Target, the organic solvent tolerance-like N-terminal domain-containing protein from Nitrospirota: MTLFADKMLVYYSEEKGSSNIKRIDAEGNVKLIKGDRVVTSKFATYFAEPEERIIFTGEPKATEGENVVIGTKMIYFMKDDRSIVENSKVLLIERKGEKQQP

Starting binder, a nanobody numbered sequentially along its chain: QVQLQESGGGLVQPGGSLRLSCAASGFTGRNSLMSWVRQAPGEGREWVSRIDSDGRKADYADSVKGRFTIARDNVKNTLYLLMDSLKSDDTAVYYCARLNLDPDKGVMSLYWGQGTQVTVSS

The two are predicted to dock like this:
């Protein structure tokens, strides 16, 4: 799994003696690639805790195979490969003349 | 081609000790956070420990504090977990994880090893 962005800011825990990453803010042409799943957006925020997740905002769009989902906010939970999409619209694209298996 | 390979697991008696290793190969750059995560049978993943990219700062789950020590050798590209005073509750598959950061290039990548089994049994 790889996430690309124009800019990343890493925020560490403010606890004394801690070096744990708390949050990563990604901005600009955000693209997450995991297998054939692609998510694009303007912004993403990685949170290490309490549940490791990436939140996509700014016109998020997810594609997996021929399935396309758009929404206002997408949350990807990394531990169990699960997603939540707010105000979602699912676009299922099947090309005309594609070979059909009954 | 990048790879994480864990080793050092096995069967140990309660109160015993083990040292886990995770060999990293094919990675470029040194901006990474490395972690140990474990999964007991039928349970979700449990974060165990994390170490900063230069090896100076470490953090531990409350369940292992004072018993486990994380360390990394950036010359050998190897992550370690020294486990002392092992208990039956420590029985799990232990995974090495690497969050590789290149903020200047705007890339974040998460990699997992295949895991090594630790069994604490009398």
């Amino acid at each position: 799994m790889t996430l690309f962005a124009d800019k990343m800011l890493v925020y560490y825990s403010e606890e004394k003696g801690s070096s744990n990453i708390k949050r990563i803010d990604a901005e600009g042409n955000v693209k997450l690639i995991k297998g054939d799943r692609v998510v694009t957006s303007k912004f993403a925020t990685y949170f290490a805790e309490p549940e490791e997740r990436i939140i996509f905002t700014g016109e998020p769009k997810a594609t997996e195979g021929e399935n396309v989902v758009i929404g206002t906010k997408m949350i990807y939970f990394m531990k169990d490969d699960r997603s939540i999409v707010e105000n979602s619209k699912v676009l299922l694209i099947e090309r005309k003349g594609e070979k059909q298996q009954p | 081609q990048v790879q994480l390979q864990e080793s050092g697991g096995g069967l140990v008696q309660p109160g015993g000790s083990l040292r886990l290793s995770c060999a990293a190969s094919g990675f470029t750059g040194r901006n990474s956070l490395m972690s140990w995560v474990r999964q007991a049978p039928g349970e979700g993943r449990e974060w165990v420990s994390r170490i900063d990219s230069d090896g100076r700062k470490a953090d531990y789950a409350d369940s292992v504090k004072g018993r486990f020590t994380i360390a990394r050798d950036n010359v050998k590209n190897t992550l370690y977990l020294l486990m002392d005073s092992l208990k039956s509750d420590d029985t799990a598959v232990y995974y090495c994880a690497r969050l590789n950061l290149d903020p200047d290039k705007g890339v974040m990548s998460l990699y997992w090893g295949q895991g090594t089994q630790v069994t604490v049994s009398s």

Every structure and outcome below reflects a computed view of the interface, and none is a laboratory measurement.

With binder Arg50 changed to Val in CDR2, is the nanobody predicted to hold the target more firmly?

Result: No, less firmly. Arg50 rests against target Asn20, whereas the valine design has no reliable placement on the target. A short, nonpolar side chain probably cannot reach this polar loop. The starting binder remains the reference, the best design so far.

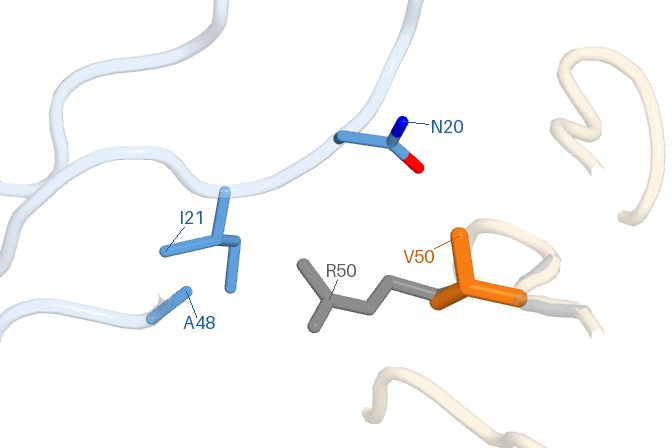
Arg50 to Val, overlaid on the earlier pose, with the old side chain gray, the new one orange, and target Asn20, Ile21 and Ala48 blue. Dashes in these pictures mark polar contacts in a single prediction; some don't hold up in repeat predictions, and the text doesn't count them.

Following Gly106 to Phe in CDR3, how does the binder's predicted binding compare with the reference's?

Result: It is worse. Gly106 makes a backbone-to-backbone hydrogen bond with Ala5 in a target strand, and with phenylalanine the binding geometry becomes uncertain. Such close backbone pairing may leave no room for a ring. Glycine stays.

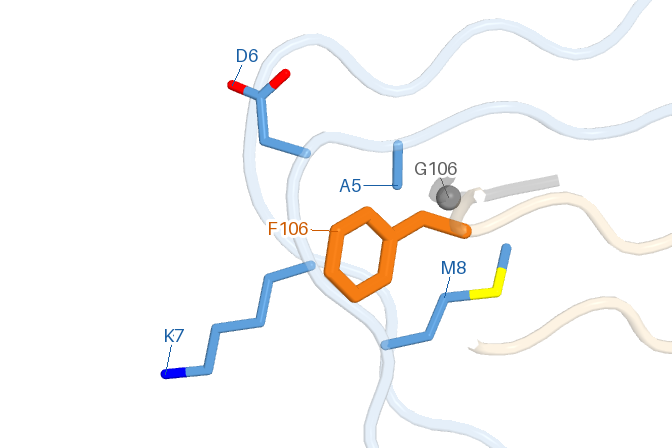
Gly106 to Phe, with target Ala5, Asp6, Lys7 and Met8.

Is modelled binding stronger or weaker with Ser53 to Asn in the binder's CDR2?

Result: Much stronger. Ser53 has no consistent partner, while Asn53 lies against target Ser19. The longer amide side chain seems to span the gap to this polar loop. The substitution is carried forward in the new reference.

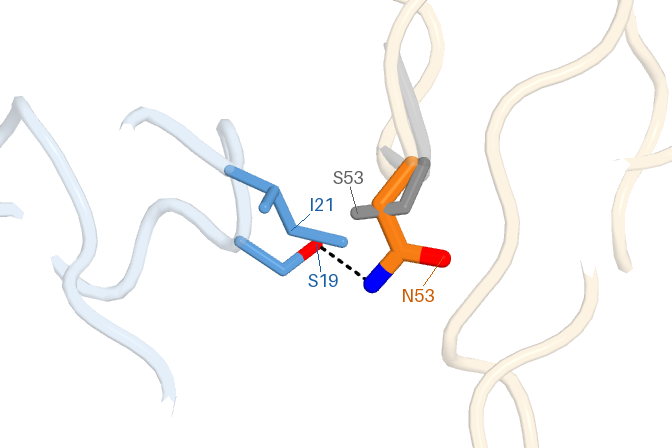
Ser53 to Asn, with the old binder overlaid on the new pose beside target Ser19 and Ile21.

Is Met108 to Phe in the binder's CDR3 expected to favour binding or disfavour it?

Result: It strongly disfavours predicted binding. Met108 pairs its backbone with target Leu3 and nestles against Leu3, Tyr46 and Ile54. The phenylalanine design finds no convincing pose, suggesting that this hydrophobic site accepts a flexible chain more readily than a broad, rigid ring. Methionine stays.

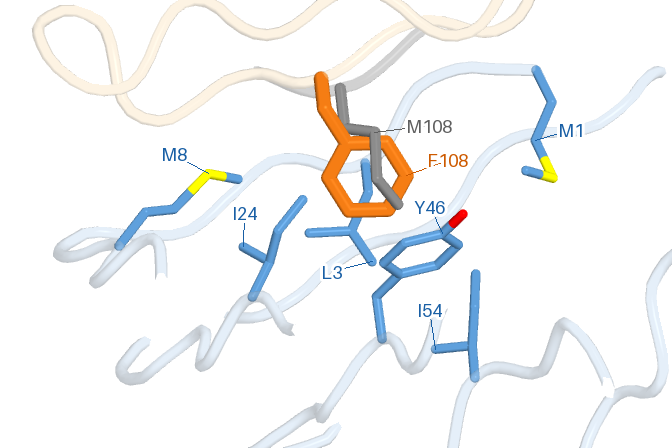
Met108 to Phe, among target Leu3, Met8, Ile24, Tyr46 and Ile54.

Does Asp52 to Ser in CDR2 make the nanobody a weaker predicted binder?

Result: No, predicted binding is about unchanged. Asp52 sits against target Asn20, and serine keeps that contact while adding a hydrogen bond. Either small polar residue appears to suit the neighbouring amide. The reference keeps aspartate.

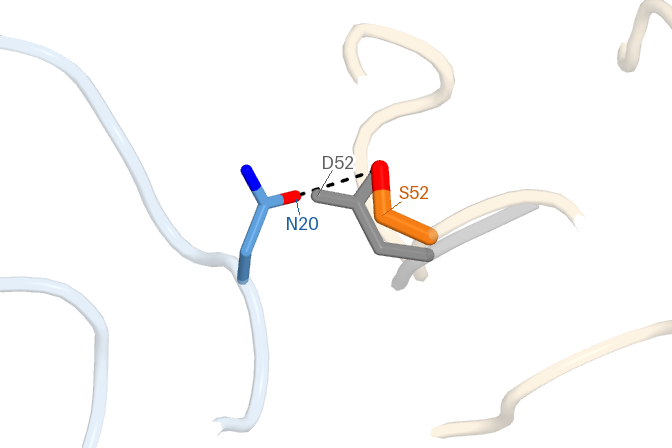
Asp52 to Ser, beside target Asn20.

Is computed binding enhanced by Ser109 to Leu in the binder's CDR3?

Result: No, it is greatly diminished. Ser109 hydrogen-bonds to target Thr2, and the leucine design cannot be placed with confidence. Leucine lacks the hydroxyl, and its bulk may disturb the backbone pairing made on either side by binder Met108 and Leu110. Serine is retained.

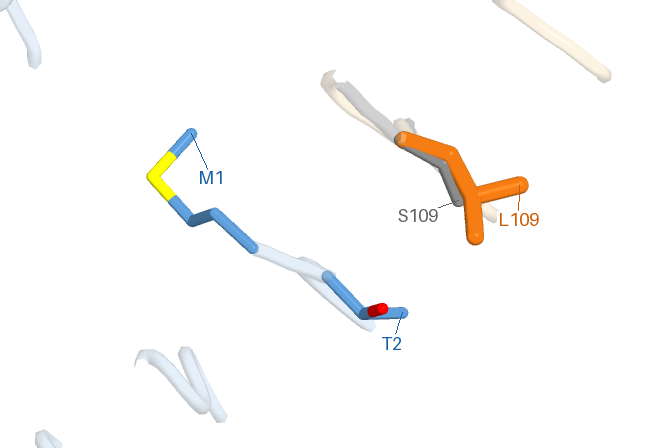
Ser109 to Leu, with target Met1 and Thr2.

With Arg56 to Ser in CDR2, is the binder expected to grip the target more firmly?

Result: No, about as firmly as before. Arg56 only grazes target Lys16 and Ser18, while serine hydrogen-bonds to Asn20 in the same loop. Trading marginal contacts for a short polar one seems an even exchange, and the reference stands.

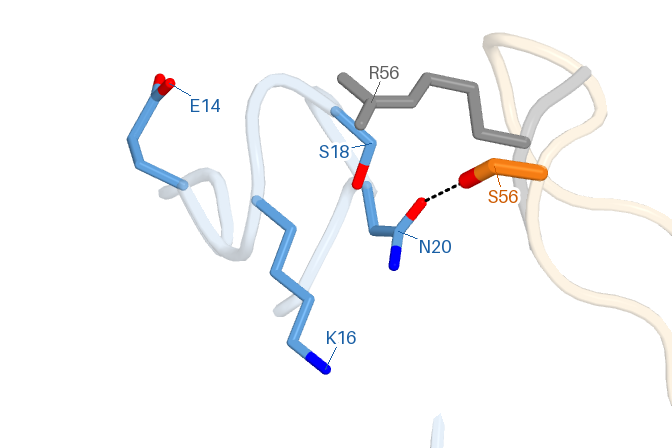
Arg56 to Ser, with target Glu14, Lys16, Ser18 and Asn20.

After Asn53 to His in CDR2, how does the binder compare with the reference in modelled binding?

Result: It is far worse. Histidine keeps asparagine's contact with target Ser19 and hydrogen-bonds to its backbone, and binder Arg56 gains contact with target Ser18. However, binder Asp54 loses its own bond to the Ser19 backbone, and binder Leu33 leaves target Tyr46. The ring may fit only at its neighbours' expense. Asparagine stays.

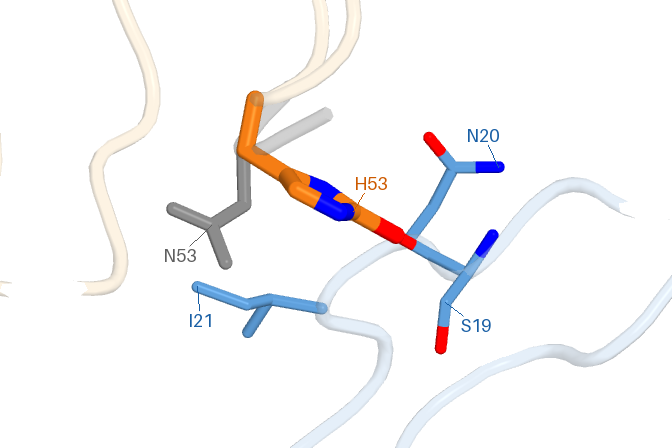
Asn53 to His, with target Ser19, Asn20 and Ile21.

Which word fits the predicted binding of the design with Ser109 to Tyr in CDR3: stronger or weaker?

Result: Weaker, by a wide margin. Serine's hydrogen bond to target Thr2 gives way to a complex with no dependable pose. Tyrosine carries a hydroxyl yet fares as leucine does, which points to size as the likely problem. The reference is unchanged.

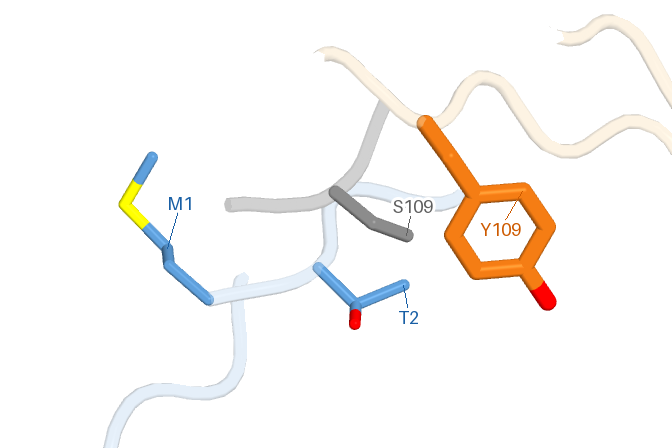
Ser109 to Tyr, with target Met1 and Thr2.

Does Leu101 to Val in the binder's CDR3 favour or disfavour binding in the prediction?

Result: It favours it greatly. Leucine touches target Ile21 and Ile24, and valine only Ile24. Meanwhile, binder Arg30 and Ser32 gain hydrogen bonds to target Tyr12 and Tyr46, respectively. Binder Leu33 shifts from target Tyr46 to Glu52, and binder Arg50 loses its salt bridge to that glutamate. A shorter hydrophobic side chain may let CDR1 settle closer. This design becomes the reference.

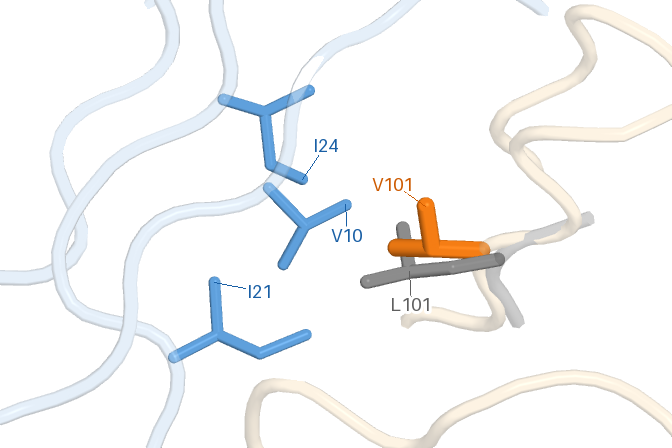
Leu101 to Val, with target Val10, Ile21 and Ile24.

Is Asn53 to Glu in CDR2 predicted to make this a weaker binder?

Result: Yes, weaker. In the current reference, Asn53 hydrogen-bonds to the side chain and backbone of target Ser19 and has a backbone hydrogen bond with Asn20. Glutamate merely brushes both residues, and the CDR1 contacts with target Tyr12, Tyr46 and Glu52 that came with Val101 disappear. Its longer, charged side chain cannot donate hydrogen bonds, which probably makes it a poor match here. Asparagine is kept.

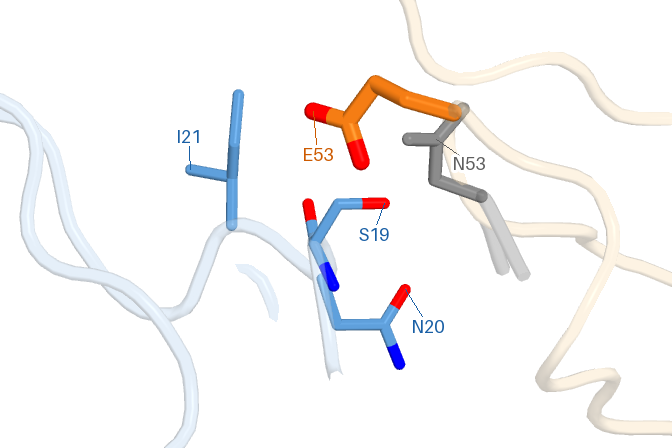
Asn53 to Glu, with target Ser19, Asn20 and Ile21.

Does Ser32 to Tyr in the binder's CDR1 enhance modelled binding?

Result: No, it diminishes it. Ser32 touches target Ile21 and Tyr46 and hydrogen-bonds to the latter, whereas tyrosine only skims Ile21. Target Tyr12 switches its hydrogen bond from binder Arg30 to Asn31, binder Leu33 moves from target Glu52 to Ile21 and Tyr46, and binder Asp54 loses a backbone bond with target Asn20. The ring is plausibly too large for the space. Serine stays.

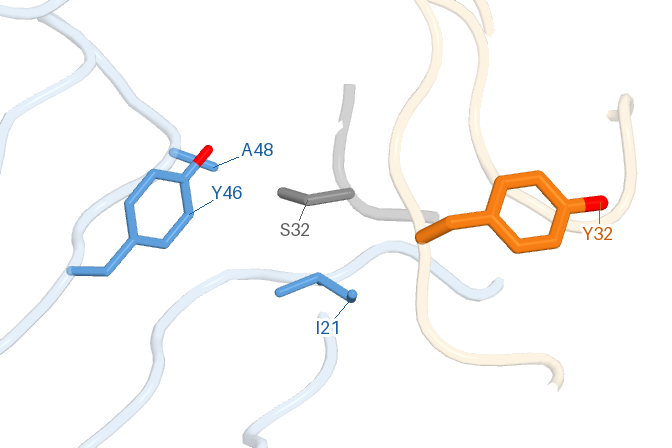
Ser32 to Tyr, with target Ile21, Tyr46 and Ala48.

Given Asn31 to Trp in CDR1, does the binder hold on more firmly in the prediction?

Result: No, about as firmly. Asparagine scarcely reaches target Ile21, while tryptophan spreads over Val10, Tyr12, Ser19 and Ile21. Binder Leu33 trades target Glu52 for Ile21 and Tyr46, and binder Arg50 regains its salt bridge to Glu52, but binder Arg30 and Ser32 lose their hydrogen bonds to the target's tyrosines. Gains and losses appear to cancel, and the reference stands.

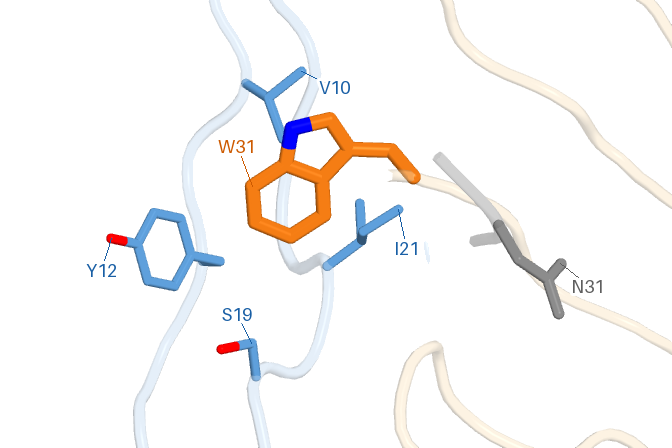
Asn31 to Trp, with target Val10, Tyr12, Ser19 and Ile21.

Is computed binding favoured or disfavoured by Ser32 to Ile in the binder's CDR1?

Result: Favoured. Isoleucine gives up the hydrogen bond to target Tyr46 but still touches Ile21 and Tyr46 and now reaches Ile24. A branched aliphatic side chain likely suits this hydrophobic patch, with less bulk than tyrosine. The gain comes even though binder Leu33 loses contact with target Glu52, and binder Asn53 and Ser109 lose hydrogen bonds to the target's Ser19 backbone and Thr2, respectively. Ile32 joins the reference.

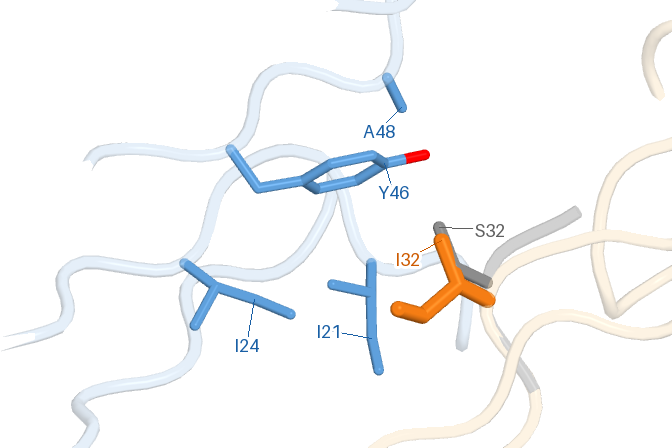
Ser32 to Ile, with target Ile21, Ile24, Tyr46 and Ala48.

Following Asp59 to Gln in CDR2, how does the binder's expected binding compare with the reference's?

Result: It is comparable. Asp59 forms a salt bridge with target Lys79, while neutral glutamine makes only glancing contact with Pro50 and Lys79. The charge pair apparently contributes little, perhaps because water competes for it. Aspartate is retained.

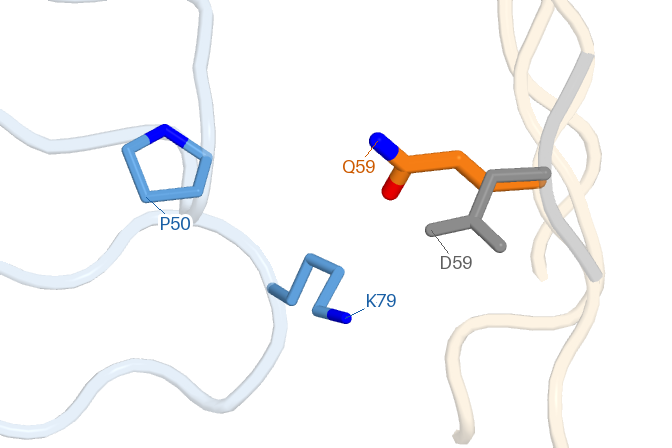
Asp59 to Gln, with target Pro50 and Lys79.

Does Leu110 to Asp in the binder's CDR3 give stronger or weaker predicted binding?

Result: Much weaker. Both residues pair their backbone with target Met1, but only leucine also packs against it. Binder Ile32 and Asp52 lose contact with target Ile24 and Asn20, respectively, and binder Arg50 loses a hydrogen bond to the backbone of target Ala48. A charge beside the nonpolar methionine may unsettle the wider interface. Leucine stays.

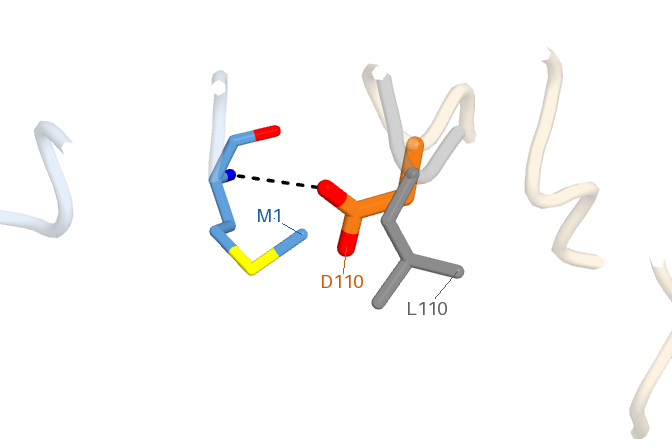
Leu110 to Asp, beside target Met1.

Does Met108 to Leu in CDR3 weaken the nanobody's modelled binding?

Result: No, it is essentially unchanged. Leucine preserves the backbone bond with target Leu3 and the contacts with Leu3 and Tyr46, though it no longer touches Ile54. Set beside the phenylalanine design, this suggests the site needs a medium-sized, nonaromatic hydrophobic side chain. The reference keeps methionine.

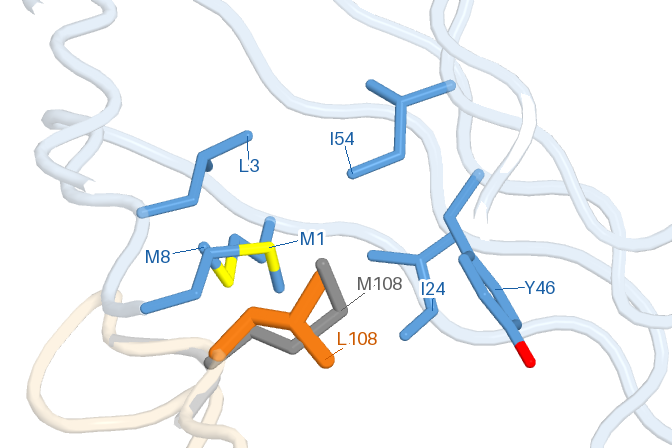
Met108 to Leu, among target Leu3, Met8, Ile24, Tyr46 and Ile54.

The best design overall combines Ser32 to Ile, Ser53 to Asn and Leu101 to Val, and is predicted to bind far better than the starting binder: QVQLQESGGGLVQPGGSLRLSCAASGFTGRNILMSWVRQAPGEGREWVSRIDNDGRKADYADSVKGRFTIARDNVKNTLYLLMDSLKSDDTAVYYCARLNVDPDKGVMSLYWGQGTQVTVSS

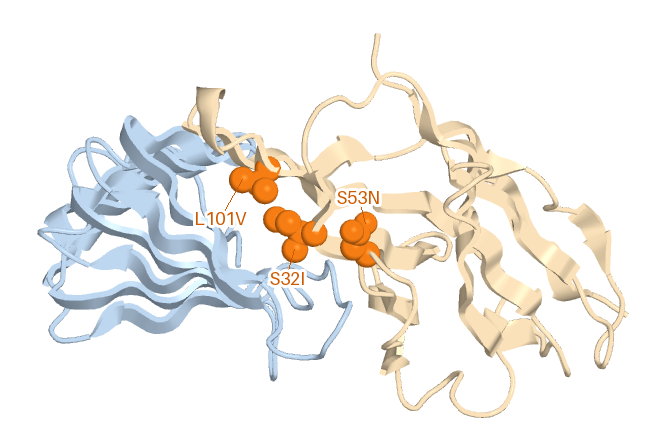
The whole final complex, with the target pale blue, the binder pale orange and the side chains that differ from the start as orange spheres.

Against this target, the predictions favour a CDR3 whose backbone pairs with target Ala5, Leu3 and Met1 through binder positions 106, 108 and 110. That stretch does best with glycine at 106, methionine or leucine at 108, a small serine at 109 and a hydrophobic leucine at 110. The target's patch of Ile21, Ile24 and Tyr46 is best met by compact, branched side chains, with isoleucine at binder position 32 and valine at 101. Its polar loop around Ser19 and Asn20 is best matched by asparagine at binder position 53, with arginine retained at 50.

Binder positions 31, 52, 56 and 59 tolerate the substitutions tried, without predicted gain even where contacts are added. The predictions argue against aromatic rings at binder positions 32, 53, 106 and 108, bulky residues at 109, negative charge at 53 or 110, and shortening Arg50 to valine.